# Substitutions in a minibinder against a bacterial phosphatase-domain protein

The starting design was a 64-residue minibinder that lay against a strand and a helix of its target, a bacterial tyrosine-specific protein phosphatase domain-containing protein. Every structure and outcome here was computed, and none was confirmed by experiment.

Target sequence: MALCASRRGTSQPTGGSLADSWKESEIISNLFVGDLQDAQKFEGTIISVLPDLPDDEPWQALHLPFLANGIASLDGAARIIDDALALGQRVLVHCEEGCERAPLVVAWFLKTRRGMTLDEAYALLQRKRPMVRDRRRWLGVQGN

Starting design: MAKFKNLNRRKFKTMKIDSFGKMTDSQFEELYRIIRDYLAAESESEMREAQRRFEALESRVKRQ

This is the structural model for those sequences.
């Protein structure tokens, strides 16, 4: 949570809406990672990976609770991302800050569906969205 | 490539996929077909049918 908030407050050089300063990050063509605010404005398929999503959320999303079924949750999300991209849709995967949970979900997609190692996936994620933190240890995996 | 992005999202509740924990392989395939139909939907009628199928499947899995 705290990792992303400090960057928001100091790196807004241009006017316009606040969303322009902290936009979703395109990781590969049509696949984006972002925060809750990005989800409110995103045009496309929205996949929320928050552990709990309040019933009064103001937008439609596919809610895939983060790790609700361990690795099976990640495999399911990866399949859904793959299907939406195959349909030509823009896809946002989001959590609260877009720094840890959503990046892990996308990293797993890149590994299982795009032939990357986790090292390669996180290098790409961090290049496109510098605040991304590598949280693969949450899964108990040893790399790759 | 229509403007699918706004057809569905404003009128439908979030699909909460809480029931993944005890699904058979057949139920997983049914779930993914429902989600794929939801993603590919081009009308509110198709969206509502996918949602109905999702809710029916969720109920069956939760009761097993």
């Amino acid at each position: 949570m705290a990792l992303c908030a400090s960057r928001r407050g100091t790196s807004q050089p241009t006017g316009g809406s606040l969303a322009d300063s902290w936009k979703e990050s395109e990781i590969i063509s049509n696949l984006f990672v972002g925060d809750l605010q990005d989800a409110q404005k995103f045009e496309g398929t929205i996949i929320s990976v928050l552990p709990d999503l309040p019933d009064d959320e103001p937008w439609q999303a596919l809610h895939l609770p983060f790790l609700a079924n361990g690795i099976a949750s990640l495999d399911g999300a990866a399949r859904i991302i793959d299907d939406a991209l195959a349909l030509g849709q823009r896809v946002l995967v989001h959590c609260e800050e877009g720094c840890e949970r959503a990046p892990l979900v996308v990293a797993w997609f890149l590994k299982t569906r795009r032939g990357m190692t986790l090292d390669e996936a996180y290098a790409l994620l961090q290049r496109k969205r510098p605040m991304v933190r590598d949280r693969r240890r949450w899964l108990g995996v040893q790399g790759n | 490539m229509a403007k699918f992005k706004n057809l569905n999202r404003r009128k439908f509740k979030t699909m909460k996929i809480d029931s993944f924990g005890k699904m058979t392989d057949s139920q997983f395939e049914e779930l993914y077909r429902i989600i794929r139909d939801y993603l590919a939907a081009e009308s509110e009628s198709e969206m509502r049918e996918a949602q109905r199928r999702f809710e029916a499947l969720e109920s069956r899995v939760k009761r097993q």

A binder loop ran along the target strand, with Met15 and Ile17 forming backbone hydrogen bonds to target His63 and Thr14 resting against target Leu53, Ala61 and Leu62. From the binder's second helix, Tyr32 and Ile35 covered target Ile80, Leu39 met target Thr45 and Ala84, and Glu29 formed a salt bridge with target Arg79.

Each candidate was made from, and compared with, the baseline, meaning the best design so far. Residues belong to the binder unless marked as the target's.

## Asn8Gly and Ser19Phe

Neither Asn8, in the first helix, nor Ser19, in the loop, touched the target consistently. Replacing both was predicted to be advantageous, and this candidate became the baseline. Asp18, Phe19 and Phe20 gained backbone hydrogen bonds to target Asn69, and Lys16 reached target Pro65, while contacts with target Gly76 and Leu87 loosened. The loop may have settled better, though neither substitution could be credited alone.

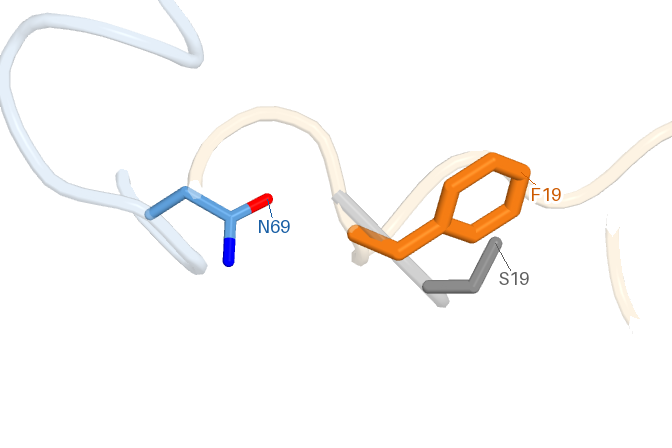
Ser19Phe is shown beside target Asn69, with the old side chain gray, the new one orange and target residues blue. Dashes in these pictures mark polar contacts in a single prediction; the description keeps to bonds found in a majority of the models.

## Phe19Val and Ala40Leu

The Phe19 backbone bonded to target Asn69, and Ala40, in the second helix, grazed target Leu87. This candidate was expected to be a far weaker binder and was dropped. It could not be placed reliably on the target. Branched valine may have distorted the loop, or leucine may have crowded the target helix.

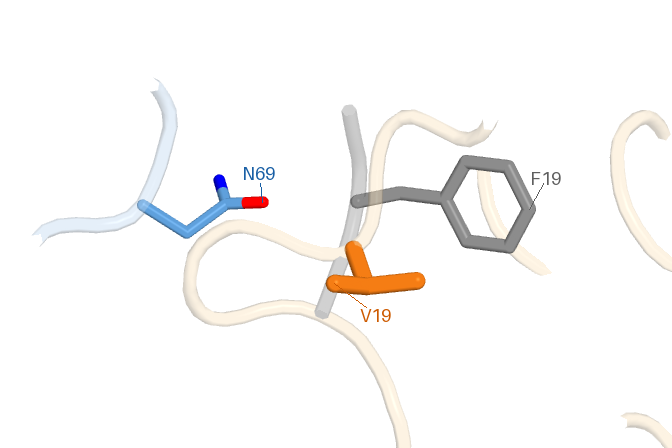
Phe19Val is shown near target Asn69, with the variant overlaid on the earlier pose.

## Phe4Leu and Lys22Leu

Phe4, in the first helix, and Lys22, in the loop, had no regular target partners. The pair of substitutions was predicted to be harmful, so the baseline stood. Neither leucine engaged the target, and Asp18 lost its backbone bond to target Asn69. Any effect was probably indirect.

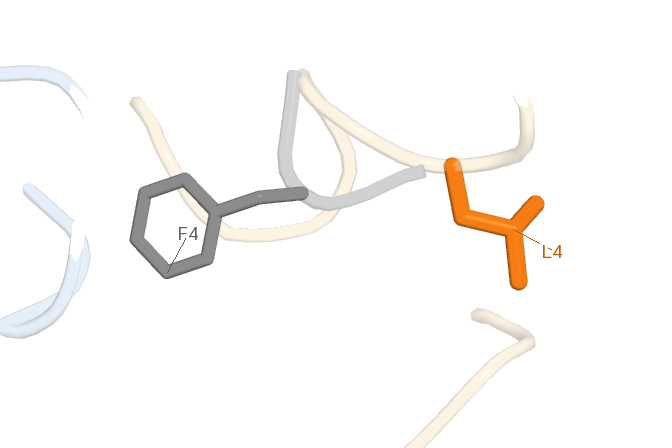
Phe4Leu is shown with the old binder overlaid on the new pose.

## Arg10His

Arg10, in the first helix, brushed target Pro58. Histidine was predicted to be tolerated but was not adopted. It made no lasting contact, suggesting that the original touch contributed little.

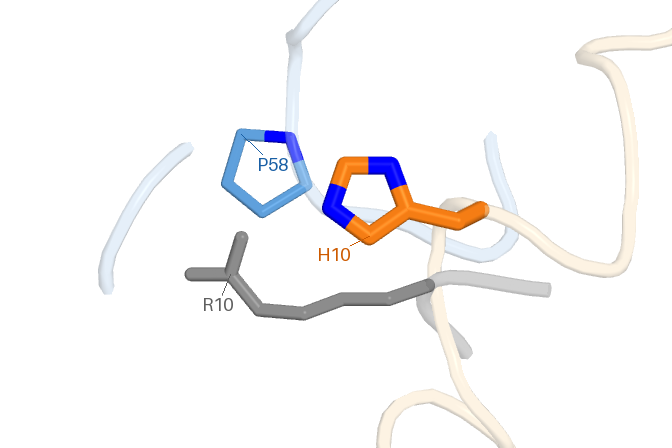
Arg10His is shown near target Pro58.

## Arg9Val and Glu29Tyr

Arg9, in the first helix, skimmed target Pro58, Trp59 and Gln60, while Glu29 paired with target Arg79. Together the substitutions were predicted to be harmless, and the baseline stayed. Neither new residue held a target contact, and the contacts did not explain why losing the salt bridge had no apparent cost.

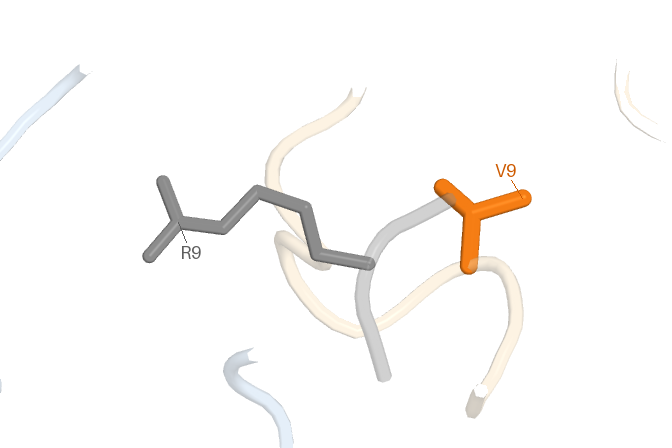
Arg9Val is shown with the old binder superimposed on the new pose.

## Phe28Lys

Phe28 sat in the second helix without a consistent target contact. With lysine there, the candidate was expected to be a stronger binder, and it became the baseline. Lys28 did not engage the target either, but Tyr32 regained target Gly76 and Ala40 regained target Leu87, while Asp18 lost its bond to target Asn69. Exchanging a bulky ring for a flexible, helix-friendly side chain may have helped the helix seat itself.

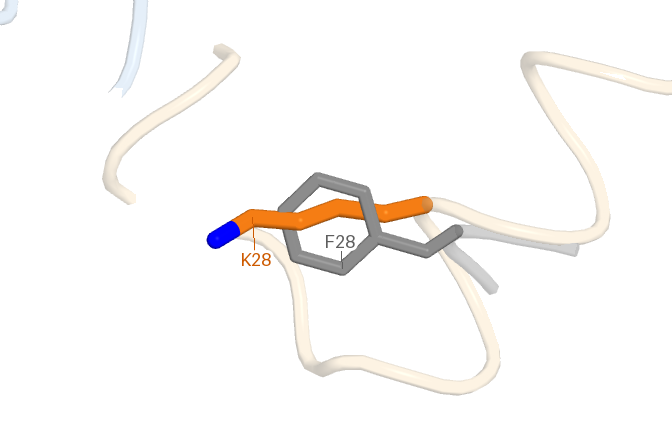
Phe28Lys is shown with no target residue close enough to draw.

## Tyr38Gln

Tyr38, in the second helix, lightly touched target Gln60. Glutamine was predicted to be damaging and was not kept. It found no partner, and the binder shifted: Arg10 and Lys16 gained contacts, but Thr14 left target Leu62 and His63, and Phe20 left target Gly76. The tyrosine ring may have braced the binder's orientation.

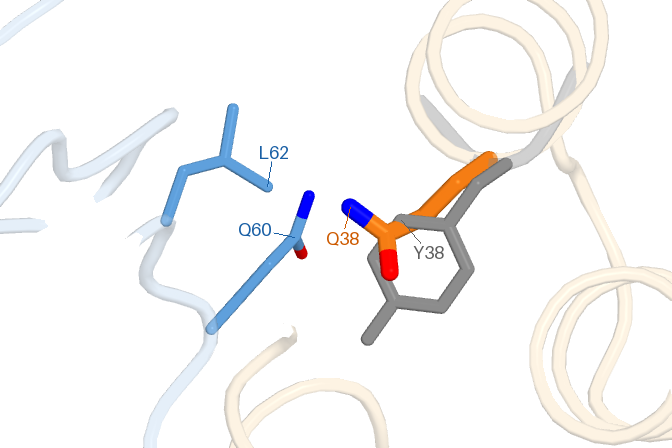
Tyr38Gln is shown with target Gln60 and Leu62.

## Phe12Glu and Phe19Tyr

In the loop, Phe12 had no stable target contact, and Phe19 now only grazed target Asn69. This candidate was expected to be a much weaker binder and was set aside. Neither replacement engaged the target, and the binder moved, taking Thr14 off target Leu53, Leu62 and His63. Either phenylalanine might have supported the loop's shape.

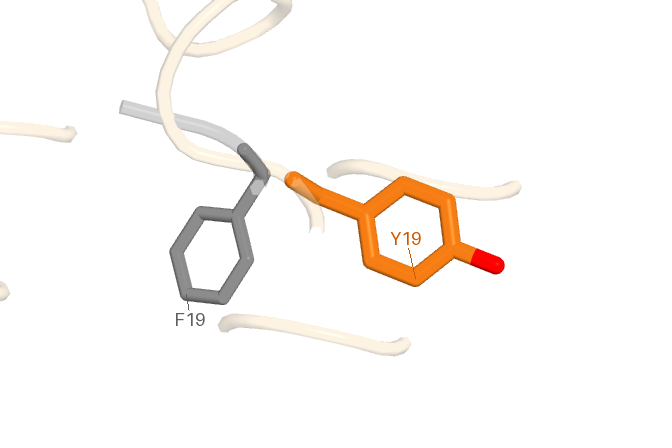
Phe19Tyr is shown with no target residue within drawing range.

## Tyr32Phe and Leu39Arg

Tyr32 lay across target Gly76, Arg79 and Ile80. Leu39 nestled against target Thr45 and Ala84, with a backbone hydrogen bond to target Gln89. Changing both was predicted to be severely damaging, leaving the baseline in place. No dependable bound arrangement emerged. The missing hydroxyl, the new charge at a largely nonpolar site, or both could have been responsible.

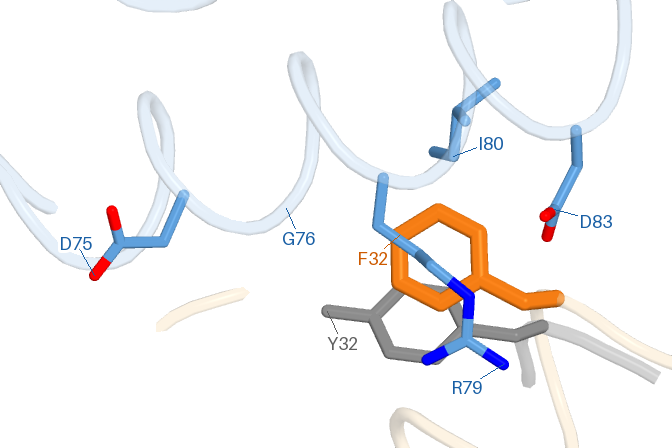
Tyr32Phe is overlaid on the earlier pose, among target Asp75, Gly76, Arg79, Ile80 and Asp83.

## Arg9Ile and Thr14Leu

Arg9 rested on target Trp59, and Thr14 fitted against target Leu53, Ala61, Leu62 and His63. The combination was predicted to be very harmful and was discarded. In the shifted complex, Leu14 kept only target Leu53 and Ala61, Phe20 lost target Gly76, and Tyr32 lost target Ile80. Leucine may have been too large for the threonine's niche, although its effect was not isolated.

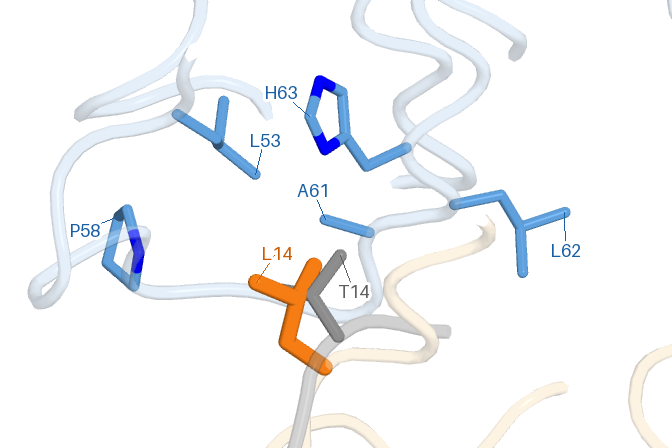
Thr14Leu is shown among target Leu53, Pro58, Ala61, Leu62 and His63.

## Leu39Arg

Leu39, which contacted target Thr45, Ala84 and Gln89, was next replaced alone. The candidate was expected to be a far weaker binder and was rejected. Again there was no reliable placement, probably because a long, charged side chain fitted poorly where leucine had packed. This substitution was enough to account for the earlier paired result, leaving the effect of Tyr32Phe unknown.

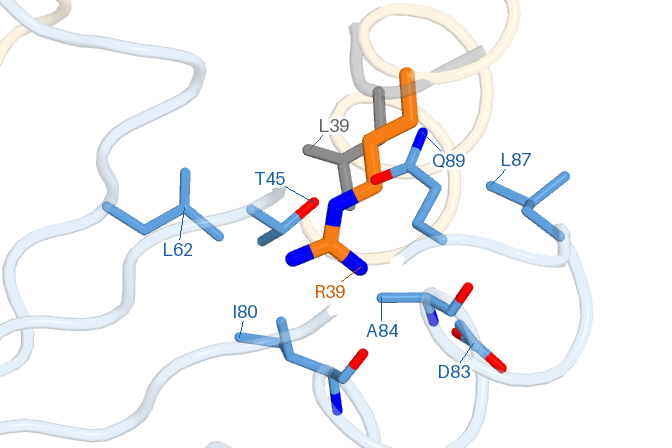
Leu39Arg is overlaid on the earlier pose, with target neighbors including Thr45, Ala84, Leu87 and Gln89.

## Glu29Tyr

Glu29 still formed its salt bridge with target Arg79. On its own, tyrosine was predicted to be harmful, so glutamate stayed. Tyr29 only brushed target Arg79, and Tyr32 came off target Ile80. The charge pair's value seemed to depend on context, since the same substitution had been tolerated alongside Arg9Val, before Phe28Lys was adopted.

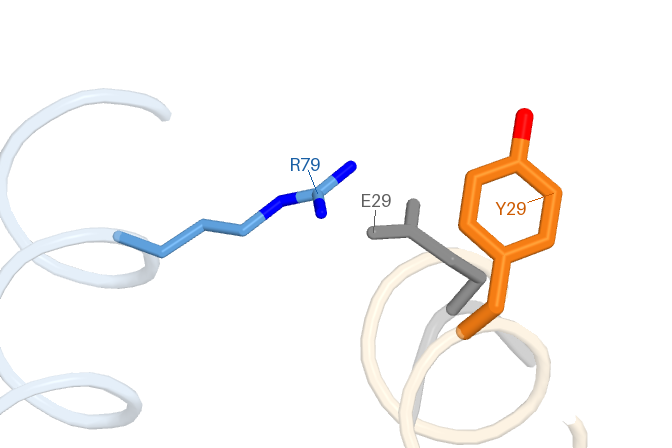
Glu29Tyr is shown beside target Arg79.

## Arg10Lys and Met15Phe

Arg10 grazed target Glu57, while Met15 leaned on target Leu62 and paired with the backbone of target His63. These substitutions were predicted to be strongly damaging and were dropped. Lys10 skimmed target Pro58, and Phe15 lost the backbone pairing, keeping only faint contact with target Ala61 and Leu62. The binder shifted, and Thr14 left target Leu53 and Leu62. A rigid ring may have pried the loop from the strand.

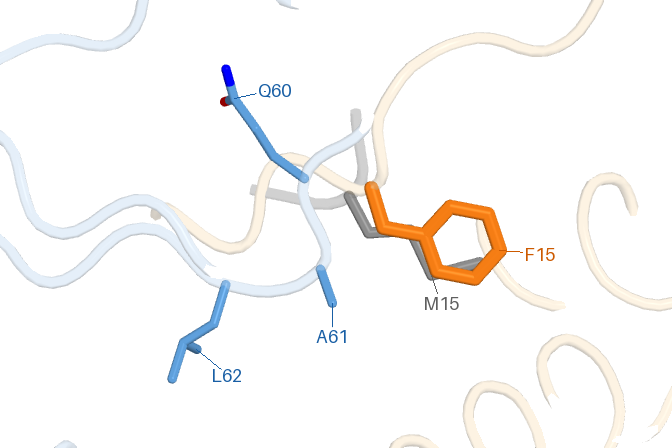
Met15Phe is shown with target Gln60, Ala61 and Leu62.

## Arg9Lys

Arg9 lay against target Trp59. Lysine, which preserves the charge, was predicted to be harmless but was not carried forward. That contact disappeared while Tyr38 gained one with target Leu62, so arginine appeared dispensable here.

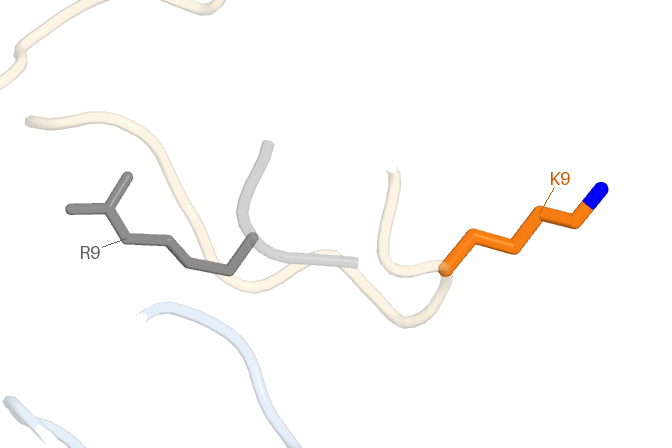
Arg9Lys is shown with the old binder placed onto the new pose.

## Lys5Arg and Phe19Leu

Lys5, in the first helix, made glancing contact with target Gly44, as Phe19 did with target Asn69. Expected to be a weaker binder, this candidate was not retained. Both light contacts vanished, although Tyr38 reached target Leu62 and Met47 reached target Gln60. The contacts offered no clear explanation.

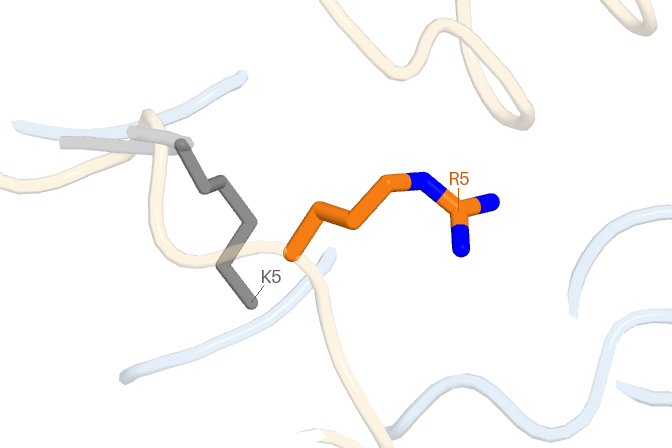
Lys5Arg is shown with the old binder overlaid on the new pose.

## Arg10Lys

Arg10 sat just within reach of target Glu57. Lysine alone was predicted to be tolerated, and the baseline was unchanged. Lys10 had no regular partner, and Thr14 lost target Leu53. This pointed to Met15Phe as the likely cause of the earlier pair's large setback.

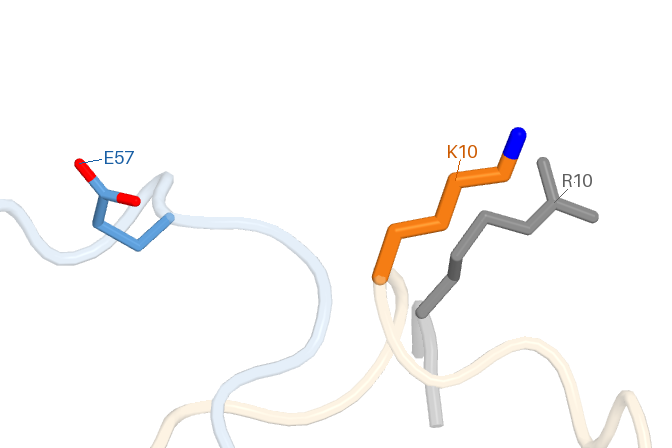
Arg10Lys is shown near target Glu57.

## Lys16Arg and Phe20Val

In the loop, Lys16 rested on target His63 and Pro65, and Phe20 covered target Asn69, Ala72, Ser73 and Gly76. The candidate was expected to be a much weaker binder and was discarded. Arg16 added a hydrogen bond to target His63 but lost target Pro65, and Val20 merely grazed target Asn69. Valine was probably too small to replace the ring, though the substitutions were not tested separately.

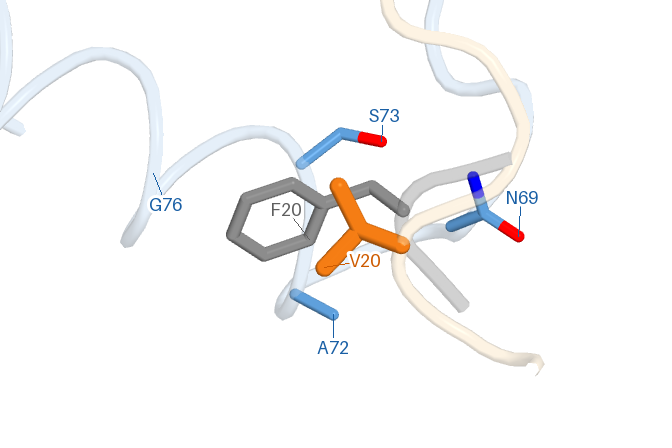
Phe20Val is shown with target Asn69, Ala72, Ser73 and Gly76.

## The final design and the target's preferences

The best design carried Asn8Gly, Ser19Phe and Phe28Lys. It was expected to be a far stronger binder than the start, and its interface was modelled with confidence.

Final design: MAKFKNLGRRKFKTMKIDFFGKMTDSQKEELYRIIRDYLAAESESEMREAQRRFEALESRVKRQ

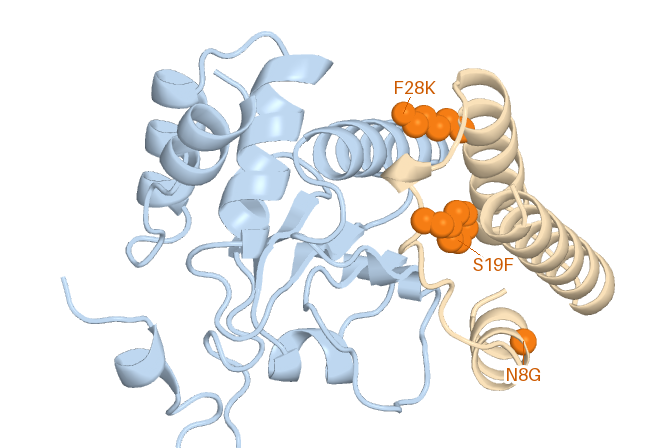
The final complex is shown with the target pale blue, the binder pale orange and side chains that differ from the start as orange spheres.

The predictions favored a loop paired with target His63 through the backbones of Met15 and Ile17, with compact threonine at position 14, flexible methionine at 15 and an aromatic ring at 20. Every candidate that replaced Phe19 fared worse, though each carried another substitution. In the second helix, the favored design had Tyr32 and Ile35 over target Ile80, nonpolar Leu39 against target Ala84, acidic Glu29 opposite target Arg79, and Lys28 and Tyr38 in apparently supporting roles.

Positions 9 and 10 accepted some variation. The predictions argued against arginine at 39 and glutamine at 38 and, less directly, against bulkier side chains at 14 or 15 and a small one at 20.